Recognition of a four helix bundle protein by a minibinder

An arginine, long and positively charged, stands beside a strip of leucine, isoleucine and phenylalanine side chains on a four helix bundle protein from a Candidatus Aminicenantes bacterium. A 65-residue minibinder is modelled with its two helices against this surface. All structures and binding effects described here come from prediction, and none from experiment.

Target sequence: MPRIKTTKKHFEIFKIEAERWIRQLGLTEWEVYYSHCKLRLKAQCKYNLIGRNATISLSTEYIDDSIDYDLESDIKRSAFHEVCELLLGPLESMVVQRYALGADDVREETHRIIRRLENFVSNIYKKEHGKSKKCQLQKK

Starting binder: NKELRRLLKEWIRKLNKHYKEAKKAGKKAKSKKEAKKAFKKIVKKIHKDLEEFIRKSEEEVERNQ

Predicted structure:
Amino acid sequence: MPRIKTTKKHFEIFKIEAERWIRQLGLTEWEVYYSHCKLRLKAQCKYNLIGRNATISLSTEYIDDSIDYDLESDIKRSAFHEVCELLLGPLESMVVQRYALGADDVREETHRIIRRLENFVSNIYKKEHGKSKKCQLQKK
Amino acid sequence: NKELRRLLKEWIRKLNKHYKEAKKAGKKAKSKKEAKKAFKKIVKKIHKDLEEFIRKSEEEVERNQ
């Protein structure tokens, strides 16, 4: 499959979107660092719950897997995904590590929540852009 | 938009309340079985609140159409 390189401009879009969601989701107590580096995935969030710090990284390469692929939208979705991992990170520390609940079970439930949130945001975005709205400013 | 942000903040508030409950339940649990039961119960509550948030948010979007 072809790979698309992400630029410094794409990285800035990623950072801005992640910072916006951090504020919206009440995560401003976290010290968050951003990195633009080669990853096996599109993006990554690594965090330390004790220190309340995290690194949210954008991969330098994306996979174009659709005819109507929109890289900027996919980058924004990836940013939201990684911020959701930060939001749900405390769930892992509350029960799992102390009593050996399966890490896979916790991760599965966490990702169910993330996917529902992603779908919701995507649906709201689709409805707002598919209909005339004040936020479009009627410049067209 | 403002109502959607209000609904999201409310869901986040409930999520944080469930995290506090999960932390207390984890400290009280005396076995792996008790801990697993407490975890599943909390996750079920989180999903219930999420479904309500989504429903109210979709209703708000439709009301503005």

Residues numbered above 65 belong to the target, and lower numbers belong to the binder unless stated otherwise. At the outset, binder helix 1 lies against the target's Leu25, Leu87 and Met94, while helix 2 runs from Tyr99 past Arg116 to Ile124. Each round modifies the reference, meaning the best design so far.

Round 1. The interaction made by the Ala22Gly variant is predicted to gain greatly in strength over the starting design. Ala22, in helix 1, only grazes Met94 and Val95, and glycine keeps just the faint touch on Met94. Losing the methyl group may let the helix settle closer, but the contacts do not explain so large a gain. The variant becomes the reference.

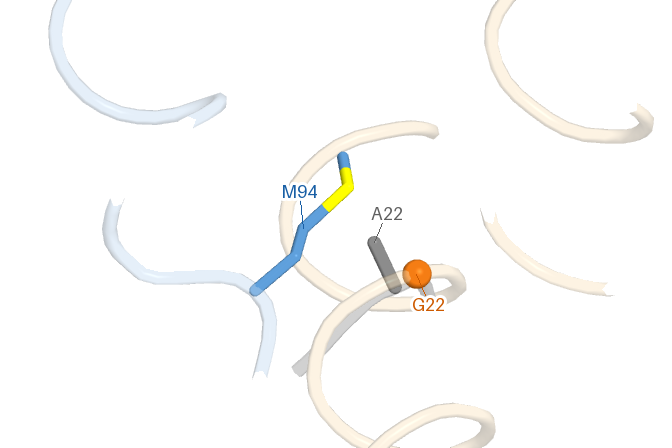
Ala22Gly beside target Met94, with the old side chain in gray, the new in orange and target residues in blue. These views use one predicted model apiece and draw its polar contacts as dashes; only those that persist from model to model count as bonds in the text.

Round 2. Where Ser31Val, Lys32Tyr and Ser57Ile are made, predicted affinity falls steeply. In the reference, loop residue Ser31 brushes Tyr99, while in helix 2 Lys32 rests on Tyr99 and Leu101, and Ser57 on Phe120. The variant cannot be placed reliably, so its contacts are unknown and no single substitution can be blamed. All three are dropped.

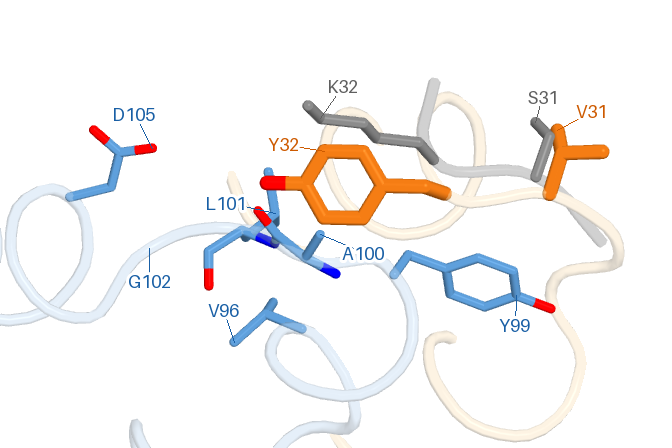
Lys32Tyr and Ser31Val laid onto the earlier design's pose, near target Tyr99, Ala100 and Leu101.

Round 3. Lys36Arg leaves computed affinity about level. Lys36, early in helix 2, hardly reaches Leu101, whereas arginine lies against it and forms a salt bridge with Asp105. Phe39 also gains contact with Leu101, but Lys32 loses it. An exposed ion pair competes with water, which may be why it adds so little. The reference is unchanged.

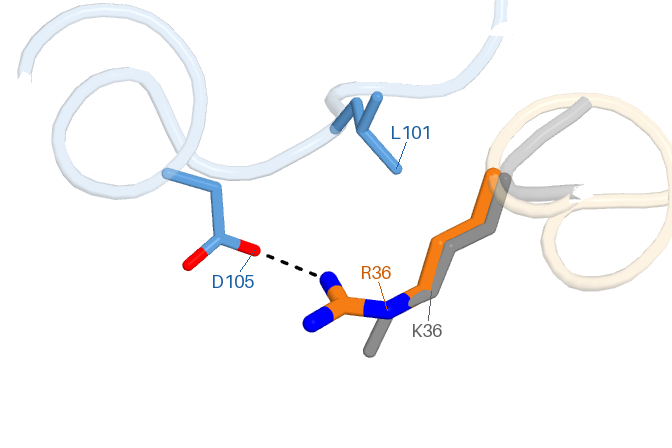
Lys36Arg with target Leu101 and Asp105.

Round 4. Versus the reference, the variant with Ile12Lys, Lys30Arg and Lys36Met is predicted to be a much weaker binder. Ile12 in helix 1 lightly touches target Leu25. Lysine instead hydrogen-bonds to the backbone of target Leu25 and Gly26 and leans on Leu87. Residue 30 still skims Tyr99, residue 36 exchanges a faint contact with Leu101 for one with Asp105, and the whole binder shifts. A charge among leucines is a plausible cause, though it is not tested alone. None is kept.

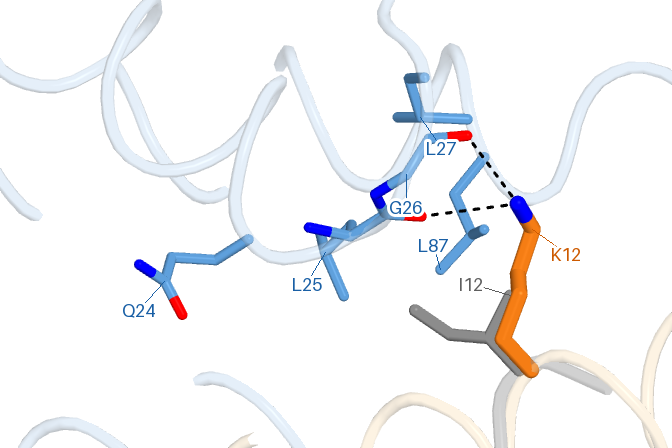
Ile12Lys near target Leu25, Gly26 and Leu87.

Round 5. With Leu8Ala, Lys32Asn and Lys36His, the modelled interaction loses strength against the reference. Leu8 in helix 1 sits against target Leu25, but alanine leaves that contact and merely brushes Lys140. Asn32 keeps Tyr99 and trades Leu101 for a hydrogen bond to the Ala100 backbone. His36 reaches Leu101, and Lys40 pairs with Glu109. These additions seem not to repay the lost hydrophobic packing, and the reference stands.

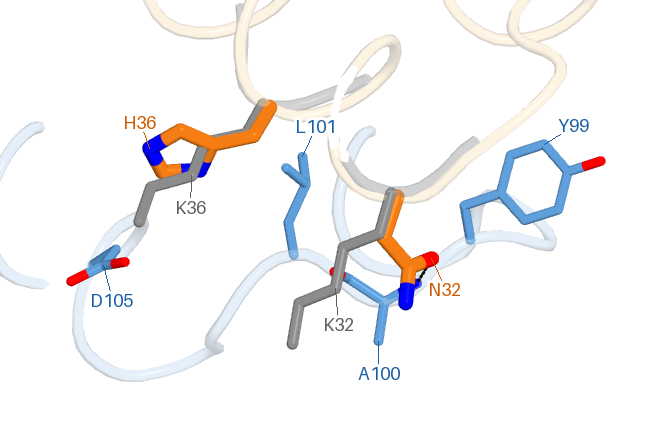
Lys32Asn and Lys36His beside target Tyr99, Ala100, Leu101 and Asp105.

Round 6. Where Arg5Leu, Ile12Val and Tyr19Gln are made, predicted affinity climbs. All three lie in helix 1. Arg5 only grazes target Gln24, whereas leucine covers both it and target Trp21. Residue 12 moves from a light touch on target Leu25 to packing against Leu87. Gln19 gives up the tyrosine's contact with Met94, but keeps its hydrogen bond to the Leu87 backbone and adds another to that of Leu91. Leu4 now meets Phe120 and Ile124, and Leu8 meets target Trp21, although His47 loses its contacts. Helix 1 appears better seated, with the credit undivided, and all three are carried forward.

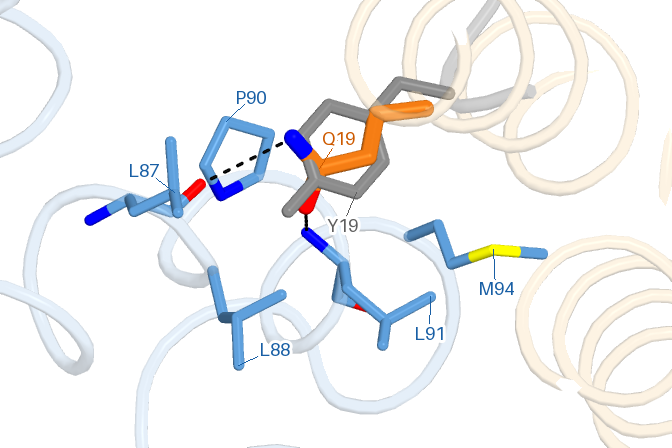
Tyr19Gln among target Leu87, Pro90, Leu91 and Met94.

Round 7. Trp11Val, Gly26Tyr and Ser57Trp together lower the computed affinity. Trp11 in helix 1 spans Ile113 and Leu117, while valine makes no lasting contact. Tyr26 improves on the glycine's faint touch, meeting Met94 and Gln97 and bonding to the Met94 backbone. Trp57 adds Ile124 to its contact with Phe120, but Leu4 loses both. New rings at the edges apparently fail to make up for the tryptophan lost at position 11. The set is discarded.

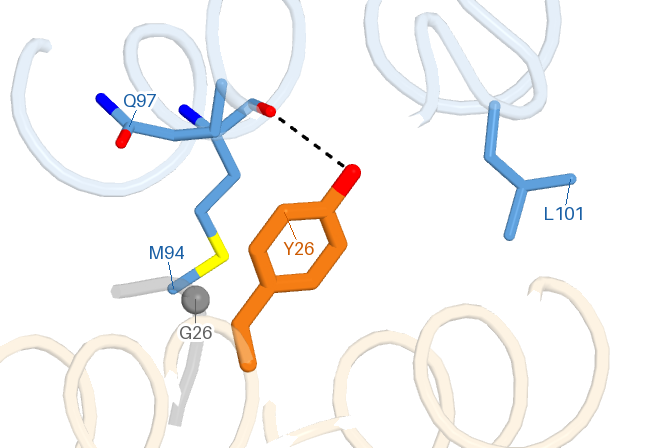
Gly26Tyr beside target Met94, Gln97 and Leu101.

Round 8. Versus the reference, the Leu15Val, Phe39Ser and Ile54Val variant probably binds far more weakly in the model. Phe39 in helix 2 fills a patch formed by Leu91, Met94, Val95, Val106 and Glu109, which the small, polar serine scarcely reaches. Valine at 15 retains Leu87 but loses Leu88, and valine at 54 loosens the contact with Arg116. All three remove nonpolar bulk, and a new salt bridge from Lys40 to Asp105 does not rescue the variant. The reference stays.

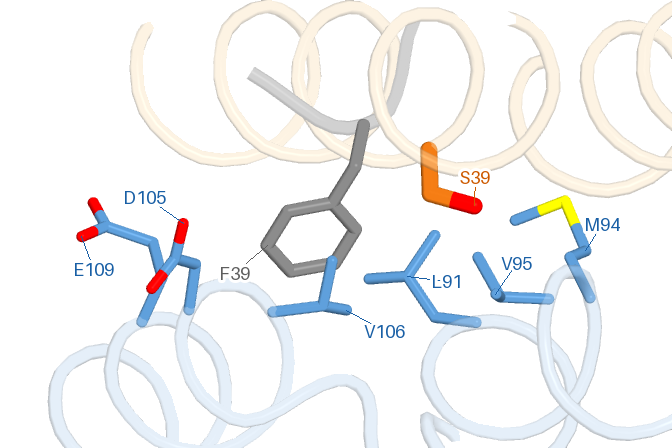
Phe39Ser facing target Leu91, Met94, Val95, Val106 and Glu109.

Round 9. The interaction made with Val12Ala, Ala35Leu and Ile42Phe is predicted to lose much of its strength. In the reference, Val12 rests on Leu87, while in helix 2 Ala35 skims Val95 and Ile42 skims Leu91 and Met94. The model finds no dependable arrangement for the variant. Crowding at 35 or 42 and a gap at 12 are both possible, and the substitutions are abandoned.

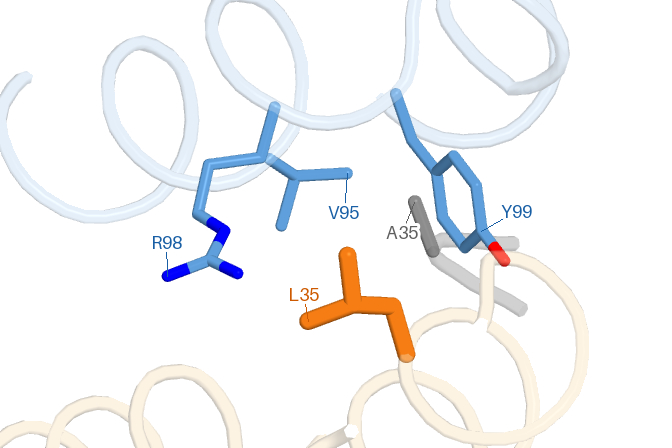
Ala35Leu near target Val95, Arg98 and Tyr99.

Round 10. Where Lys23Arg is made, predicted affinity is essentially preserved. Lys23, late in helix 1, brushes Met94, whereas arginine lies on Pro90, and His47 regains Arg112. Exchanging one long cation for another at this edge seems to matter little, so lysine remains.

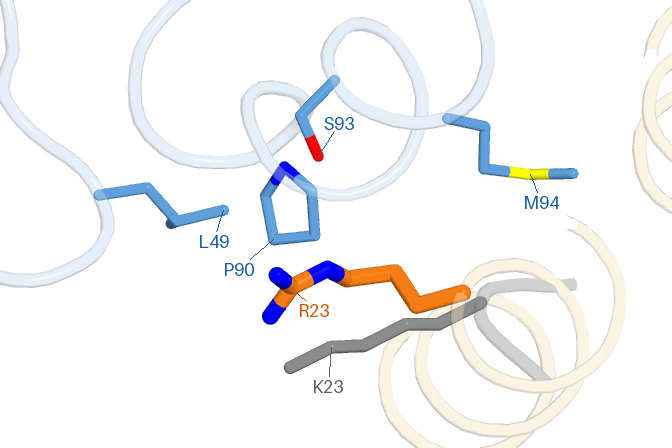
Lys23Arg near target Pro90, Ser93 and Met94.

Round 11. Leu15Gly sends computed affinity sharply down. Leu15, in the middle of helix 1, nestles against Leu87 and Leu88, and glycine holds neither. Leu4 and Leu8 also leave Phe120, and Ile46 leaves Leu91, despite some new contacts late in helix 2. Glycine probably opens a cavity and makes the helix less stable. Leucine is retained.

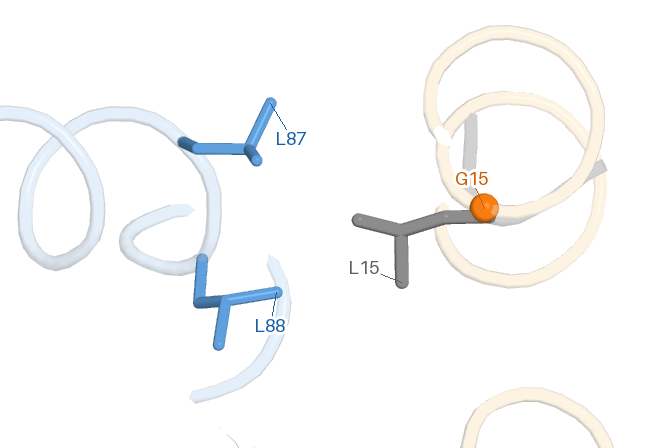
Leu15Gly opposite target Leu87 and Leu88.

Round 12. Versus the reference, the variant with Leu4Thr, Lys9Ser and Phe39Tyr is expected to bind about equally well. Thr4 keeps Phe120 but loses Ile124, and Ser9 preserves the hydrogen bond to target Gln24 without the lysine's packing. Tyr39 loses Glu109 yet still covers Leu91, Met94, Val95 and Val106, suggesting that either ring suits this patch. The reference is not replaced.

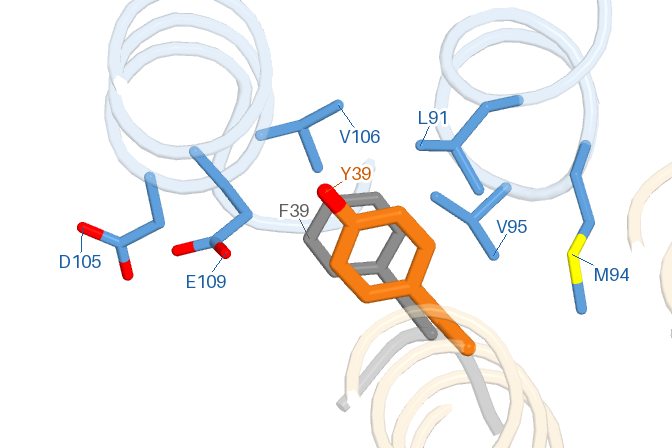
Phe39Tyr against target Leu91, Met94, Val95 and Val106.

Round 13. The modelled interaction of the Gln19Trp variant is far weaker than that of the reference. Gln19 lies against Pro90 and Leu91 and bonds to the backbone of Leu87 and Leu91. With tryptophan, no trustworthy placement emerges. Since tyrosine fits here in earlier designs, the likely obstacle is the broader indole and its different hydrogen-bonding geometry. Glutamine stays.

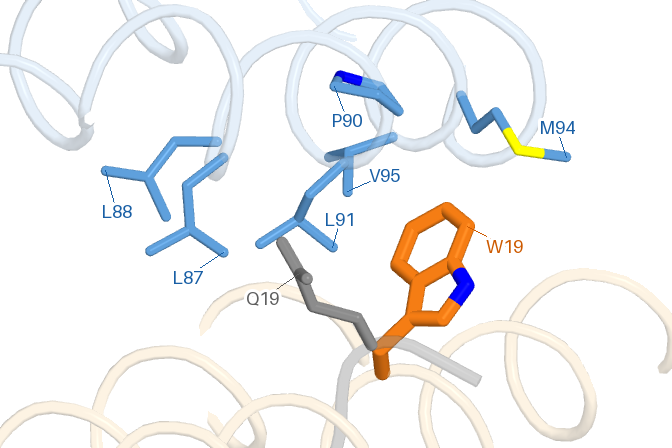
Gln19Trp near target Leu87, Pro90, Leu91 and Met94.

Round 14. Where Phe53Leu is made, predicted affinity rises. Both side chains pack against Phe120 from helix 2. The difference appears further along that helix, where His47 regains Ile113 and its hydrogen bond to Arg116. The smaller leucine may let helix 2 lie more snugly. This variant is the new reference.

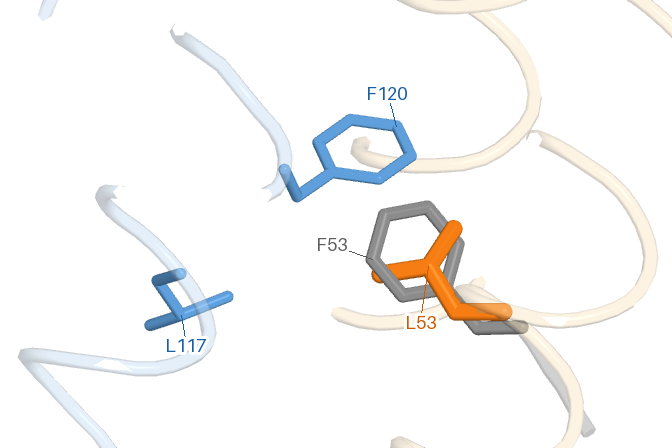
Phe53Leu beside target Leu117 and Phe120.

Round 15. Lys23Gln, Glu51Asp and Ile54Ala together raise the computed affinity. Gln23 rests on Pro90, where lysine only brushes Met94. Glu51 and Ile54 each graze Arg116, whereas the shorter Asp51 forms a salt bridge with it and Ala54 makes no lasting contact. Leu50 gains Leu117 and Ser57 bonds to Asn123, while Trp11 loses Ile113. Less bulk around Arg116 may help, but no substitution is isolated. All three enter the reference.

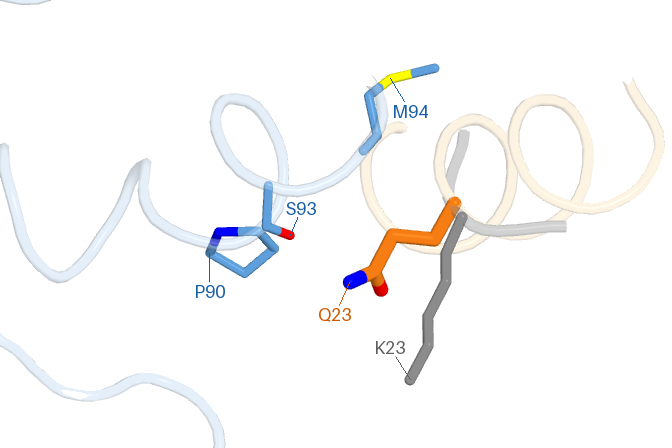
Lys23Gln near target Pro90, Ser93 and Met94.

Round 16. Versus the reference, the Leu8Tyr, Phe39Leu and Leu53Ile variant is predicted to be much the weaker binder. Tyr8 adds Phe80 and Leu117 to the leucine's contacts with target Trp21, Leu25 and Phe120, and Ile53 still meets Phe120. Leu39, however, keeps only Leu91 and Met94, losing Val95, Val106 and Glu109, while Val43 and Ile46 come away from Leu91. An underfilled patch at 39 and wedging at 8 could both contribute. None is adopted.

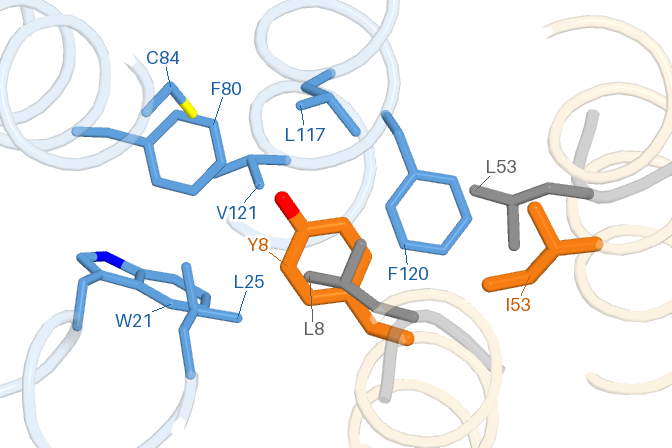
Leu8Tyr and Leu53Ile among target Trp21, Leu25, Phe80, Leu117 and Phe120.

Round 17. The interaction made by the Asp51Ser variant is predicted to keep roughly the strength of the reference. A hydrogen bond to Arg116 replaces the salt bridge, so the charge seems dispensable, and the ion pair alone is unlikely to explain round 15. Aspartate is kept.

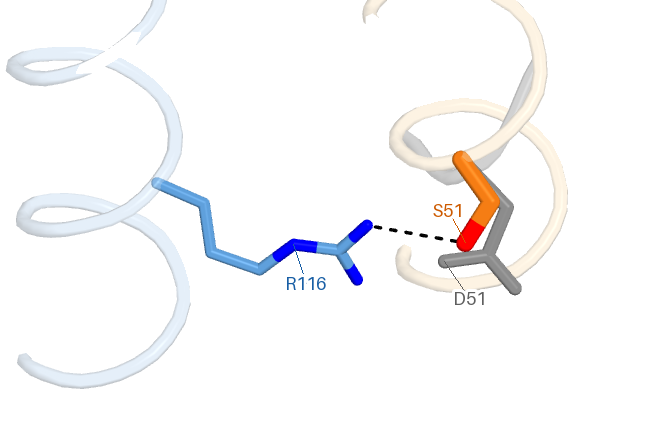
Asp51Ser beside target Arg116.

Round 18. Where Leu4Met, Gln23Phe and Ile46Phe are made, predicted affinity drops heavily. Met4 keeps Phe120 and Ile124 but loses Asn123, and residue 23 moves from Pro90 to Met94. Phe46 meets Leu91 and Ile113 just as isoleucine does, yet Val43 loses Leu91 and Val61 loses Asn123. A ring at 46 might prop helix 2 away, though these modest changes do not identify the cause. The reference stands.

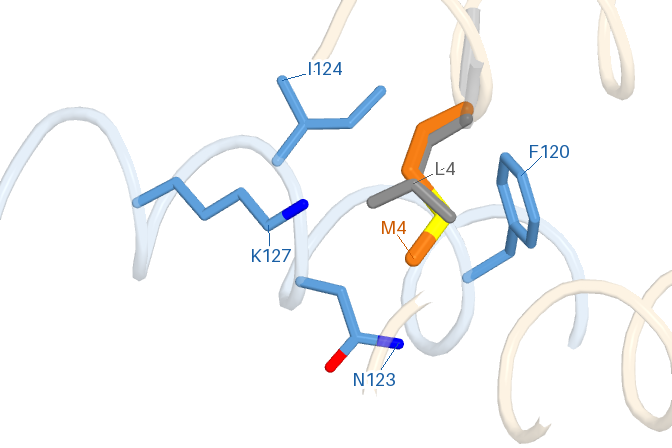
Leu4Met near target Phe120, Asn123, Ile124 and Lys127.

The best design overall is that of round 15, carrying Arg5Leu, Ile12Val, Tyr19Gln, Ala22Gly, Lys23Gln, Glu51Asp, Phe53Leu and Ile54Ala. Its interface is modelled with confidence, and it is predicted to bind far better than the starting design.

Final binder: NKELLRLLKEWVRKLNKHQKEGQKAGKKAKSKKEAKKAFKKIVKKIHKDLDELARKSEEEVERNQ

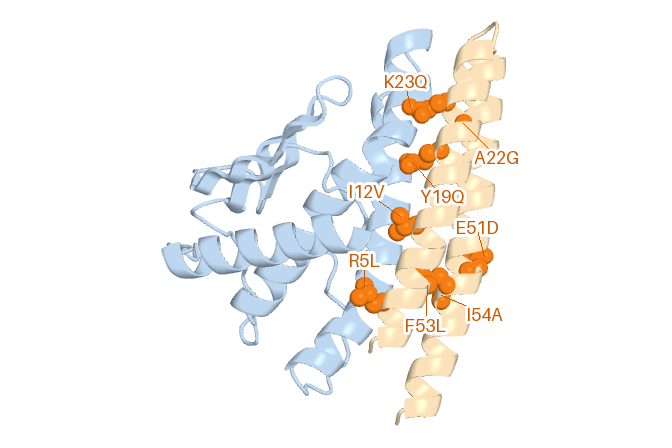
The final complex, with the target in pale blue, the binder in pale orange and side chains that differ from the start as orange spheres.

Against this target, the predictions favor a continuous, closely fitted hydrophobic face. On helix 1, that means leucines at 5 and 8 against target Trp21, Trp11 against Leu117, a branched nonpolar residue at 12 against Leu87, and Leu15 against Leu87 and Leu88. On helix 2, it means an aromatic ring at 39 over Leu91, Met94, Val95 and Val106, with Ile46 and Leu50 along Ile113. Smaller residues are preferred in two places: glycine over alanine at 22, and leucine over phenylalanine at 53. The preferences at 15, 22 and 53 rest on single substitutions, while the others are inferred from combinations and contacts.

The favored polar residues are Gln19, bonding to the target backbone, and His47 with a short partner at 51, bonding to Arg116. Neither an added salt bridge at 36 nor the charge at 51 makes an appreciable predicted difference. The models disfavor glycine at 15 and tryptophan at 19 and, less certainly, a charge at 12, smaller side chains at 8, 11 or 39, and new rings at 8, 42 or 46.